Side-chain recognition between a minibinder and UPF0738 protein BpOF4_01860

A tyrosine on a helix near the C-terminus of UPF0738 protein BpOF4_01860 offers a binder both an aromatic face and a hydrogen-bonding hydroxyl. It belongs to a site of helices, strands and loops where nonpolar patches lie among charged groups. A 92-residue minibinder was edited against this site, each trial being compared with the current lead, the best design up to that point. Structures and outcomes were computed, not measured: changes in binding reflect how a structure prediction model rated each variant's interface.

Target sequence: MKKLNVLEITKNSEGYAAACEHTFTQDEIKGIKAGERMLVDSDGLALIYIIEDDEQFYYVSFGQNTWPMLDEAYKTETPLILEFDSNHTLELVQLHAELDFLLENIEGNSNYGEELETAVCEVFKKTV

Starting binder: SKNSDISDEDLEEIEEMAEEIKQAYKEGKSKEEIISLYIKFKEKVKEVVEKYFGPDVTIGKNNLNPSEFKSKKSYLVLYLYQNMLFYIRLLQ

Folding the sequences together gives this model.
């Protein structure tokens, strides 16, 4: 499996933590770095952050249930930390910048699909 | 049915076409010009995807499924494709 589903995002004293499902071994985790890119999975109604090792990219999938907390991290410009387990974490650098571009791009853009556009705009609307 | 990866030459061409769209937008080129560049870009992306992943793998109007793109080069193509949607969003 090349996809990591984020189960939940929680706020703690150091920022926001994204808990995920994965099948990586400890040695594989050591080779993983932030890919600094986000894209959309329209069929899955998910926002994707790319992580990588020397061989390939892997998907960190933010499903709709995670969007409220993801939006909070985005709006407060607080780091989001991917947690593989209690001892192995990865900061998702450039997440704010990439998400900012995606949100601007999706708004009013039927190429992403009406269902995705509606869902994203409902959650990520600016309140200020 | 499947090649293992997109050639460096095909990826470079796609990157250059995407940059051309970005530059045209930055320079304030007409909507017609940007649409023309985008159509060529989309046709090239479709050609490359079909060449390396077969005709059953589509980028399609609303089919942006990243699980069909398993190499770093194929993800870069999908990433560029989605980013270029920015430049034509007001033209649909």
């Amino acid at each position: 499996m090349k996809k990591l589903n984020v189960l939940e995002i929680t706020k703690n004293s150091e920022g926001y933590a994204a808990a995920c499902e994965h099948t990586f071994t400890q040695d594989e985790i050591k080779g993983i770095k932030a890919g600094e890119r986000m894209l959309v999975d329209s069929d899955g109604l998910a926002l994707i952050y790319i992580i990588e090792d020397d061989e390939q990219f892997y998907y960190v999938s933010f499903g709709q249930n995670t969007w409220p907390m993801l939006d909070e991290a985005y709006k407060t410009e607080t780091p989001l930390i991917l947690e593989f387990d209690s001892n192995h974490t990865l900061e998702l650098v450039q997440l704010h910048a990439e998400l900012d571009f995606l949100l601007e791009n999706i708004e009013g853009n039927s190429n992403y699909g009406e269902e995705l556009e509606t869902a994203v705009c409902e959650v990520f609307k600016k309140t200020v | 049915s499947k090649n293992s990866d997109i050639s460096d030459e095909d990826l470079e061409e796609i990157e250059e076409m995407a940059e051309e769209i970005k530059q045209a937008y930055k320079e304030g080129k007409s909507k017609e010009e940007i649409i023309s560049l985008y159509i060529k870009f989309k046709e090239k992306v479709k050609e490359v995807v079909e060449k390396y992943f077969g005709p059953d793998v589509t980028i399609g109007k609303n089919n942006l499924n990243p699980s069909e793109f398993k190499s770093k080069k194929s993800y870069l193509v999908l990433y560029l494709y989605q980013n270029m949607l920015f430049y034509i969003r007001l033209l649909q």

That tyrosine, the target's Tyr112, met Gln82 and Leu85 of the binder's fourth helix. The same helix ran past the target's Phe57, Arg37 and Phe101, while the loop preceding it lay against the target's Tyr59.

The first trial, L85F, was disfavored by the calculation. In the fourth helix, the binder's Leu85 had packed against the target's Asn111 and Tyr112 and made a backbone hydrogen bond to Asn109. Phenylalanine gave these up and rested on Asn105 and Asn109, suggesting that the ring fitted less well.

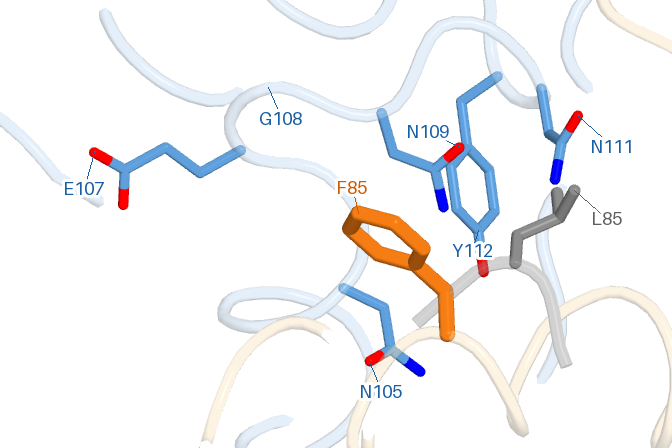
L85F near target Asn105, Asn109, Asn111 and Tyr112, with the old side chain gray, the new one orange and target residues blue. Each close-up shows one of several predicted models, with close polar atoms joined by dashes; the discussion ignores those that don't recur across predictions.

Q82V was predicted to destabilize the complex greatly. The binder's Gln82 had lain against the target's Leu39 and Val40, hydrogen-bonding to the Val40 backbone. Valine is shorter and has no amide to make that bond, a plausible cause, although the variant could not be placed reliably.

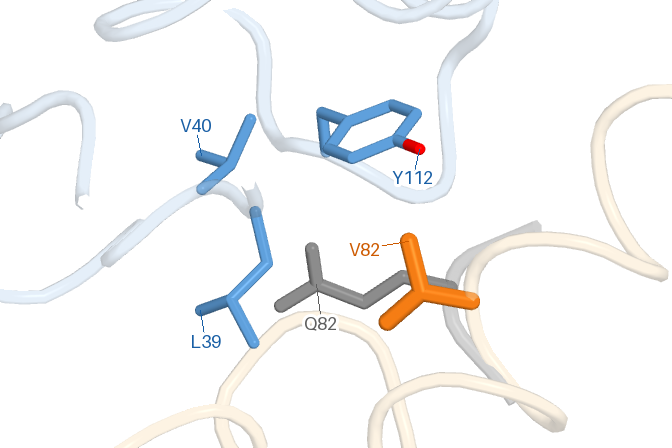
Q82V with target Leu39, Val40 and Tyr112.

N62Y, in the third helix, left the score essentially unchanged. The binder's Asn62 had only grazed the target from Ser110 to Gly113, whereas tyrosine packed against Tyr112 and Gly113. The added contact brought no evident benefit, and the edit was not kept.

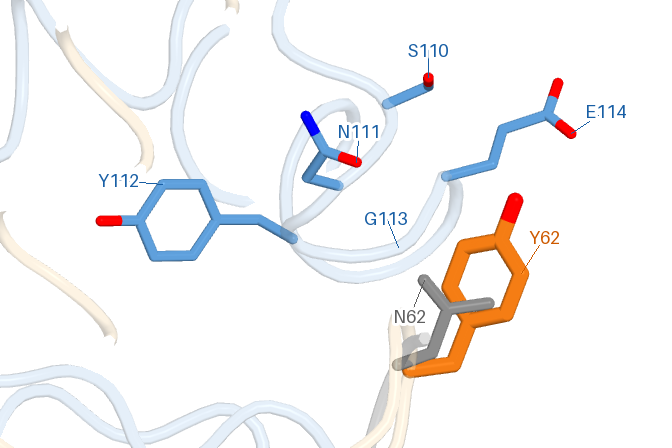
N62Y with the target stretch from Ser110 to Glu114.

S67A was neutral in the calculation and was also set aside. Serine and alanine alike merely brushed the target's Tyr59 from the binder's loop, so the hydroxyl seemed dispensable. The binder's Pro66 lost contact with the target's Leu39 at no apparent cost.

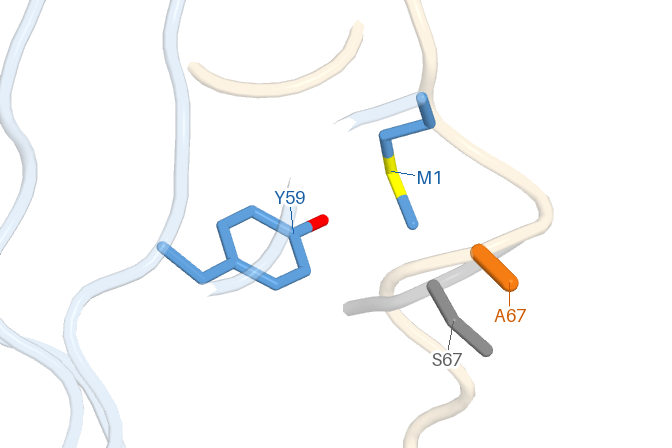
S67A with target Met1 and Tyr59.

Y79R was inferior by the score. The binder's Tyr79, midway along the fourth helix, had packed against the target's Arg37, Met38 and Glu98 and hydrogen-bonded to Glu98. Arginine might have paired with that glutamate, but it would also bring positive charge near Arg37. No dependable pose emerged to test either idea.

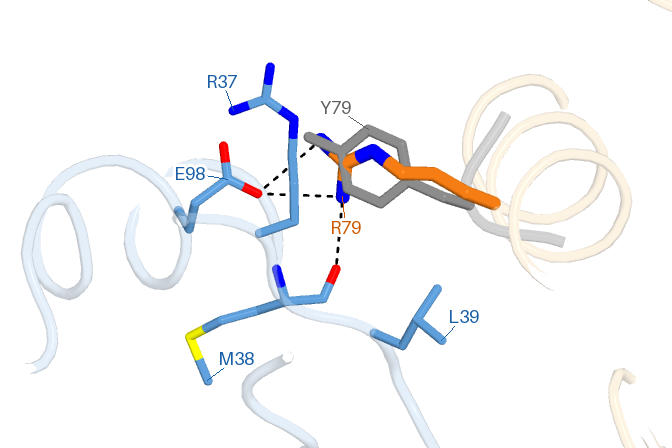
Y79R with target Arg37, Met38, Leu39 and Glu98.

F53I was favored by the calculation and gave a new current lead. Neither residue at this second-helix position made lasting contact with the target. Elsewhere, the binder's Tyr75 gained a hydrogen bond to the target's Arg37. Altered packing within the binder may have been responsible, but the contacts did not show how.

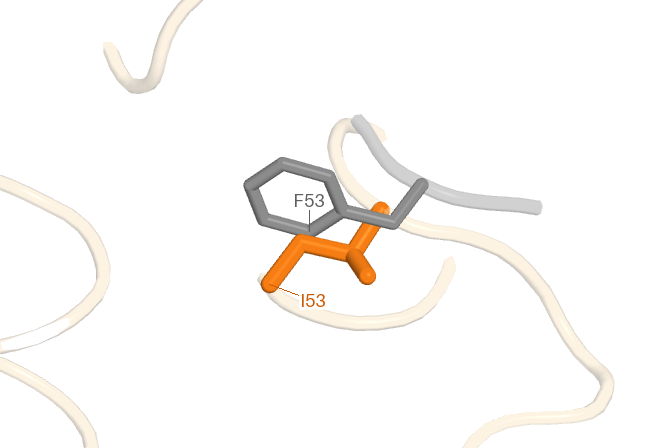
F53I, with no target residue close enough to be drawn.

L85R was strongly disfavored by the calculation, and its pose was uncertain. A long, charged side chain presumably made a poor substitute for the compact leucine that had fitted against the target's Asn111 and Tyr112.

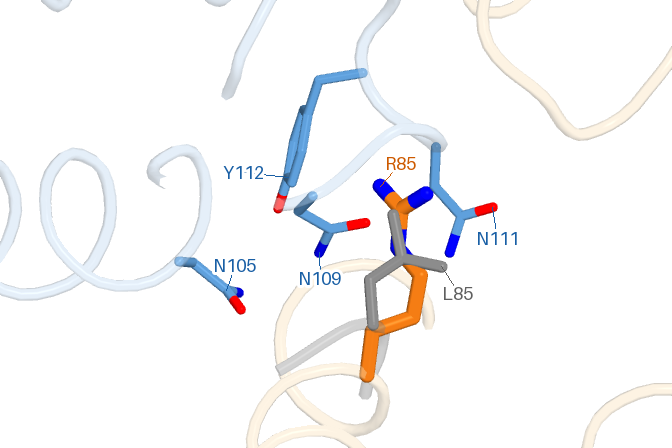
L85R with target Asn105, Asn109, Asn111 and Tyr112.

L76W was predicted to destabilize the complex. Tryptophan packed against the target's Arg37 from the fourth helix, as leucine had. However, the binder's Tyr75 lost its bond to Arg37 while gaining contact with the target's Tyr59, and the binder's Tyr79 no longer packed against Glu98. The bulky indole may have displaced its neighbors.

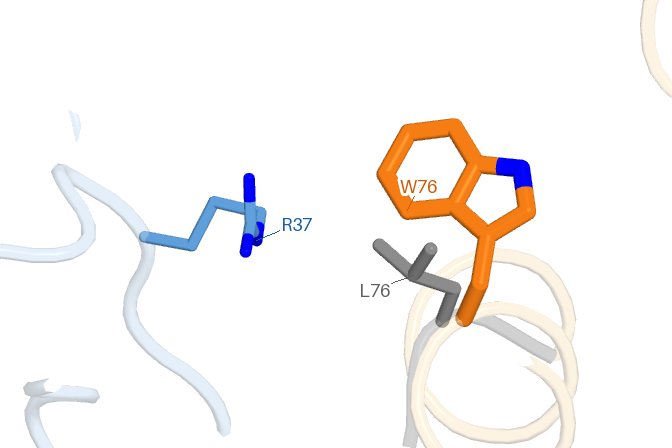
L76W with target Arg37.

R89V proved far inferior by the score. Near the end of the fourth helix, the binder's Arg89 had rested on the target's Asn109; valine hardly reached that loop. Among other losses, the binder's Phe86 came away from the target's Phe101, suggesting that the long side chain helped seat this end of the helix.

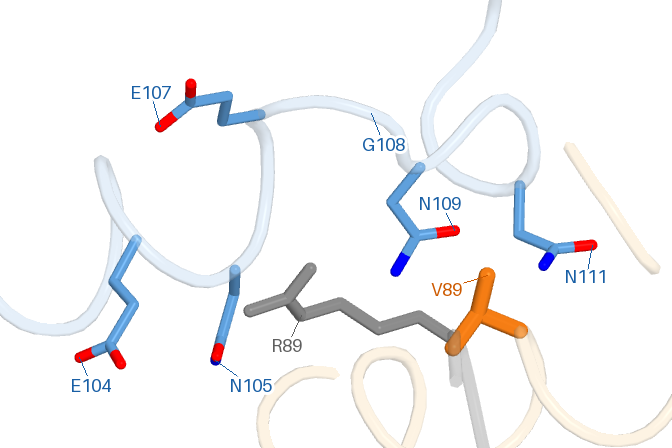
R89V with target Glu104, Asn105, Glu107, Gly108, Asn109 and Asn111.

N63M was predicted to stabilize the complex greatly, and it joined F53I in the current lead. In the third helix, the binder's Asn63 had packed against the target's Ser42 and Asp43 and hydrogen-bonded to Asp43. Methionine made no persistent contact. Instead, the neighboring Leu64 packed against the target's Ser42 and Tyr112 and formed a backbone-to-backbone hydrogen bond with Ser42. Giving up one polar contact apparently let the segment settle into a better arrangement.

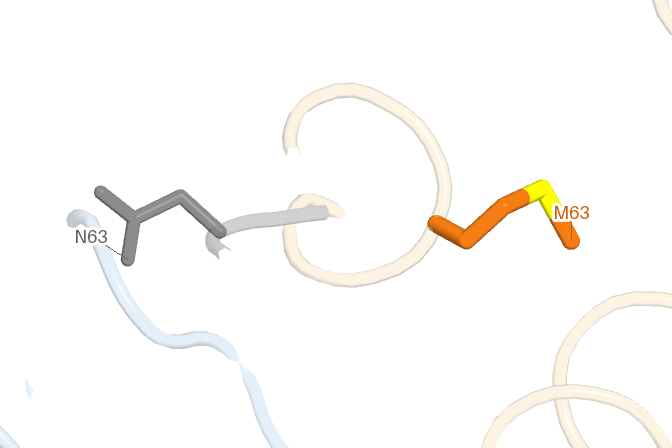
N63M, with the old binder laid onto the new pose and no target residue close enough to be drawn.

The calculation strongly disfavored F86V. The binder's Phe86 had spread from the fourth helix across the target's Phe101, Glu104 and Asn105, whereas valine touched only Asn105. The binder's Leu64 also lost its contacts, with Met63 taking over the packing. A small branched group probably could not replace the ring's broad surface.

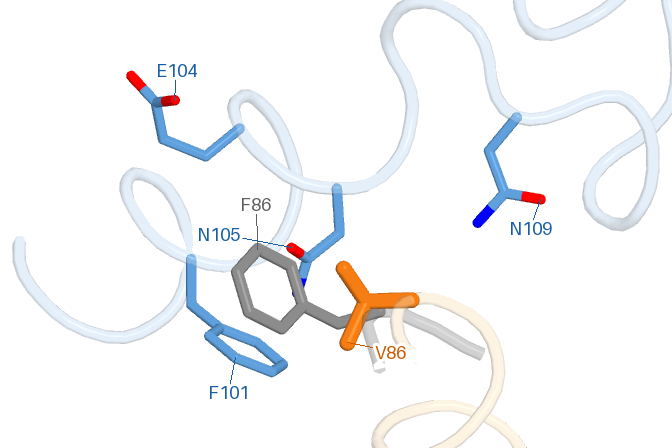
F86V with target Phe101, Glu104, Asn105 and Asn109.

L76Q was inferior by the score. Glutamine replaced leucine's packing against the target's Arg37 with a hydrogen bond, while the binder's Tyr75 lost its own bond to that arginine. As with tryptophan, the edit seemed to disturb an arrangement that a modest nonpolar side chain allowed.

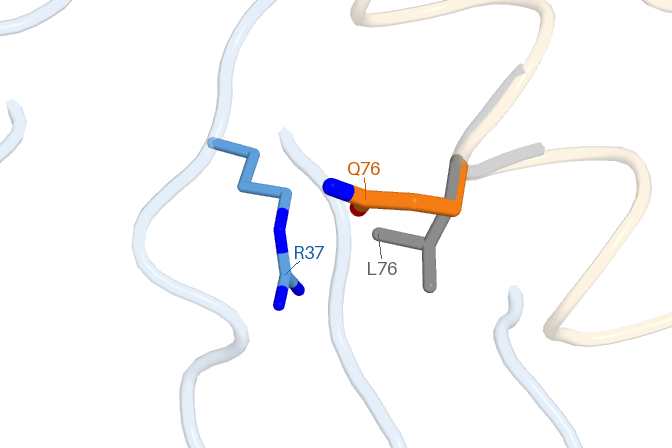
L76Q with target Arg37.

L85F, tried again on the current lead, was predicted to destabilize the complex. This time phenylalanine preserved leucine's contacts with the target's Asn109, Asn111 and Tyr112, so local contacts did not explain the outcome. Farther away, hydrogen bonds from the binder's Lys72 to the target's Asp54 backbone and from Tyr75 to Arg37 disappeared, perhaps because the larger ring shifted the helix.

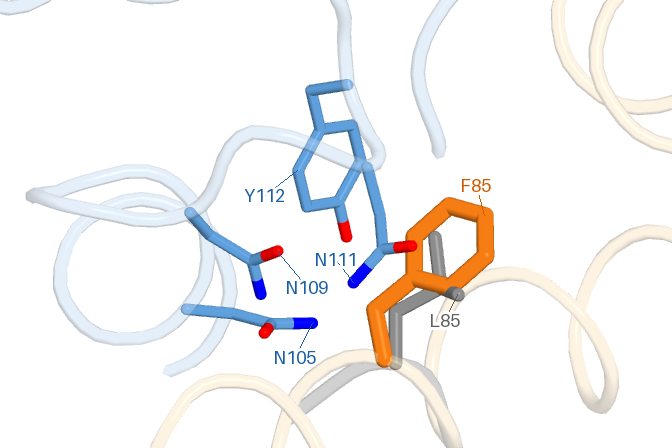
L85F with target Asn105, Asn109, Asn111 and Tyr112.

L64D was far inferior by the score. The binder's Leu64 had packed against the target's Ser42 and Tyr112 and bonded to the Ser42 backbone. Aspartate lost all of this and only skimmed the target's Asp41 and Asp43, while the binder's Asn65 lost a hydrogen bond to Asp43. Charge repulsion probably compounded the loss of nonpolar surface.

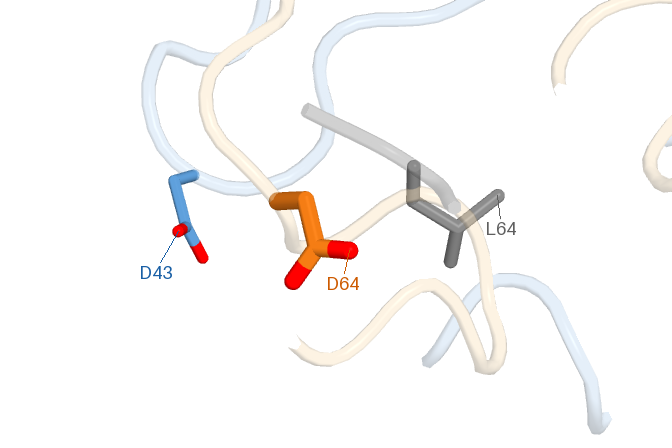
L64D with target Asp43, the old binder laid onto the new pose.

L85D was heavily disfavored by the calculation and yielded no trustworthy pose. A carboxylate is costly to shield from water and offers little packing to the target's Tyr112. With a larger ring and both charges faring worse, binder position 85 appeared selective for size as well as nonpolar character.

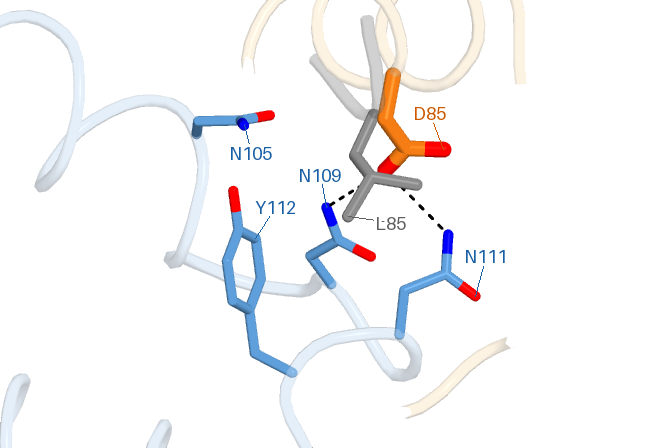
L85D with target Asn105, Asn109, Asn111 and Tyr112.

R89L was predicted to destabilize the complex severely. In the current lead, the binder's Arg89 packed against the target's Asn105 and Asn109 and hydrogen-bonded to the Glu107 backbone. Leucine lay against Gly108 and Asn109 but could not make that bond. Together with valine, it suggested that this loop suited a long side chain with a polar tip.

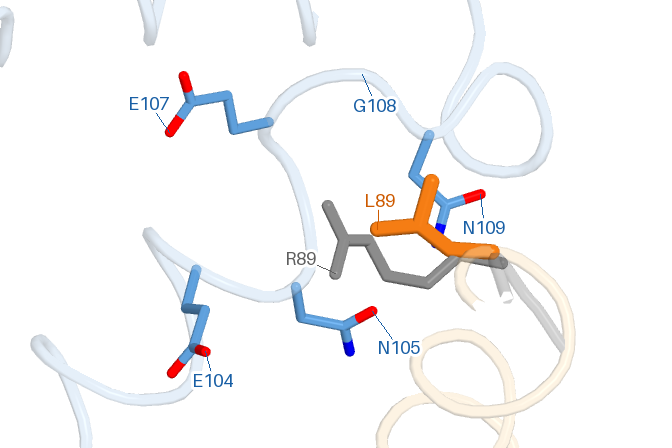
R89L with target Glu104, Asn105, Glu107, Gly108 and Asn109.

The calculation sharply disfavored P66L. The binder's Pro66 had packed against the target's Asp41 and Tyr59 and made a backbone hydrogen bond to Tyr59. Leucine packed against Ile48 and Tyr59, but that bond vanished, as did those made by the binder's Leu64, Asn65 and Phe69. Proline's rigidity had probably held the loop in shape for all of them.

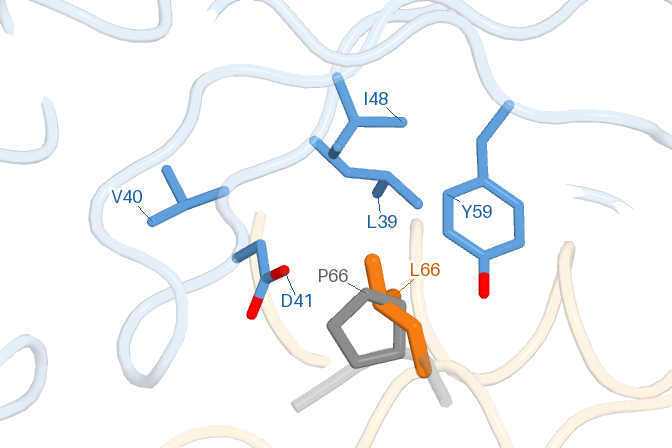
P66L with target Leu39, Val40, Asp41, Ile48 and Tyr59.

The best design overall carried F53I and N63M. It was far superior to the start by the score, and its interface was predicted with confidence, although neither new side chain steadily touched the target.

Final binder: SKNSDISDEDLEEIEEMAEEIKQAYKEGKSKEEIISLYIKFKEKVKEVVEKYIGPDVTIGKNMLNPSEFKSKKSYLVLYLYQNMLFYIRLLQ

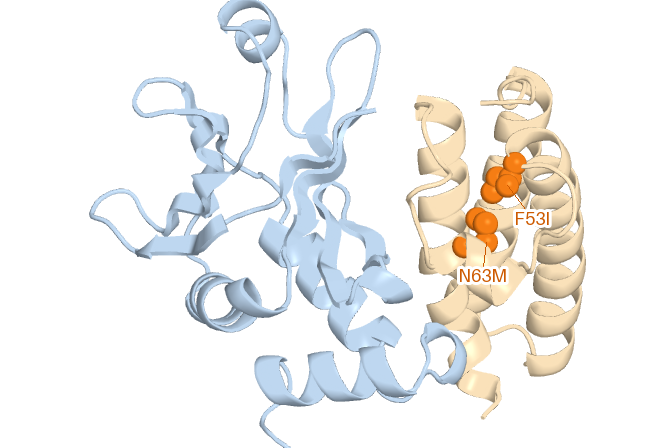
The final complex, with the target pale blue, the binder pale orange and the side chains that differ from the start as orange spheres.

For this target, the predictions favored a binder helix presenting glutamine at 82 to the target's Val40 backbone, leucine at 85 to Tyr112, an aromatic ring at 86 to Phe101, and arginine at 89 to the loop around Asn109. Tyrosine at binder position 79 and leucine at 76 suited the surface around the target's Arg37. The binder's Lys72, which formed a salt bridge with Glu52, and Tyr75 also contributed contacts but were never varied. Ahead of the helix, the predictions favored leucine at 64 against the target's Ser42 and Tyr112 and proline at 66 against Tyr59, supported indirectly by isoleucine at 53 and methionine at 63.

They argued against shorter nonpolar residues at binder positions 82, 86 and 89, larger rings at 76 and 85, glutamine at 76, arginine at 79, either charge at 85, an acid at 64 beside the target's aspartates, and a more flexible residue in place of the loop's proline.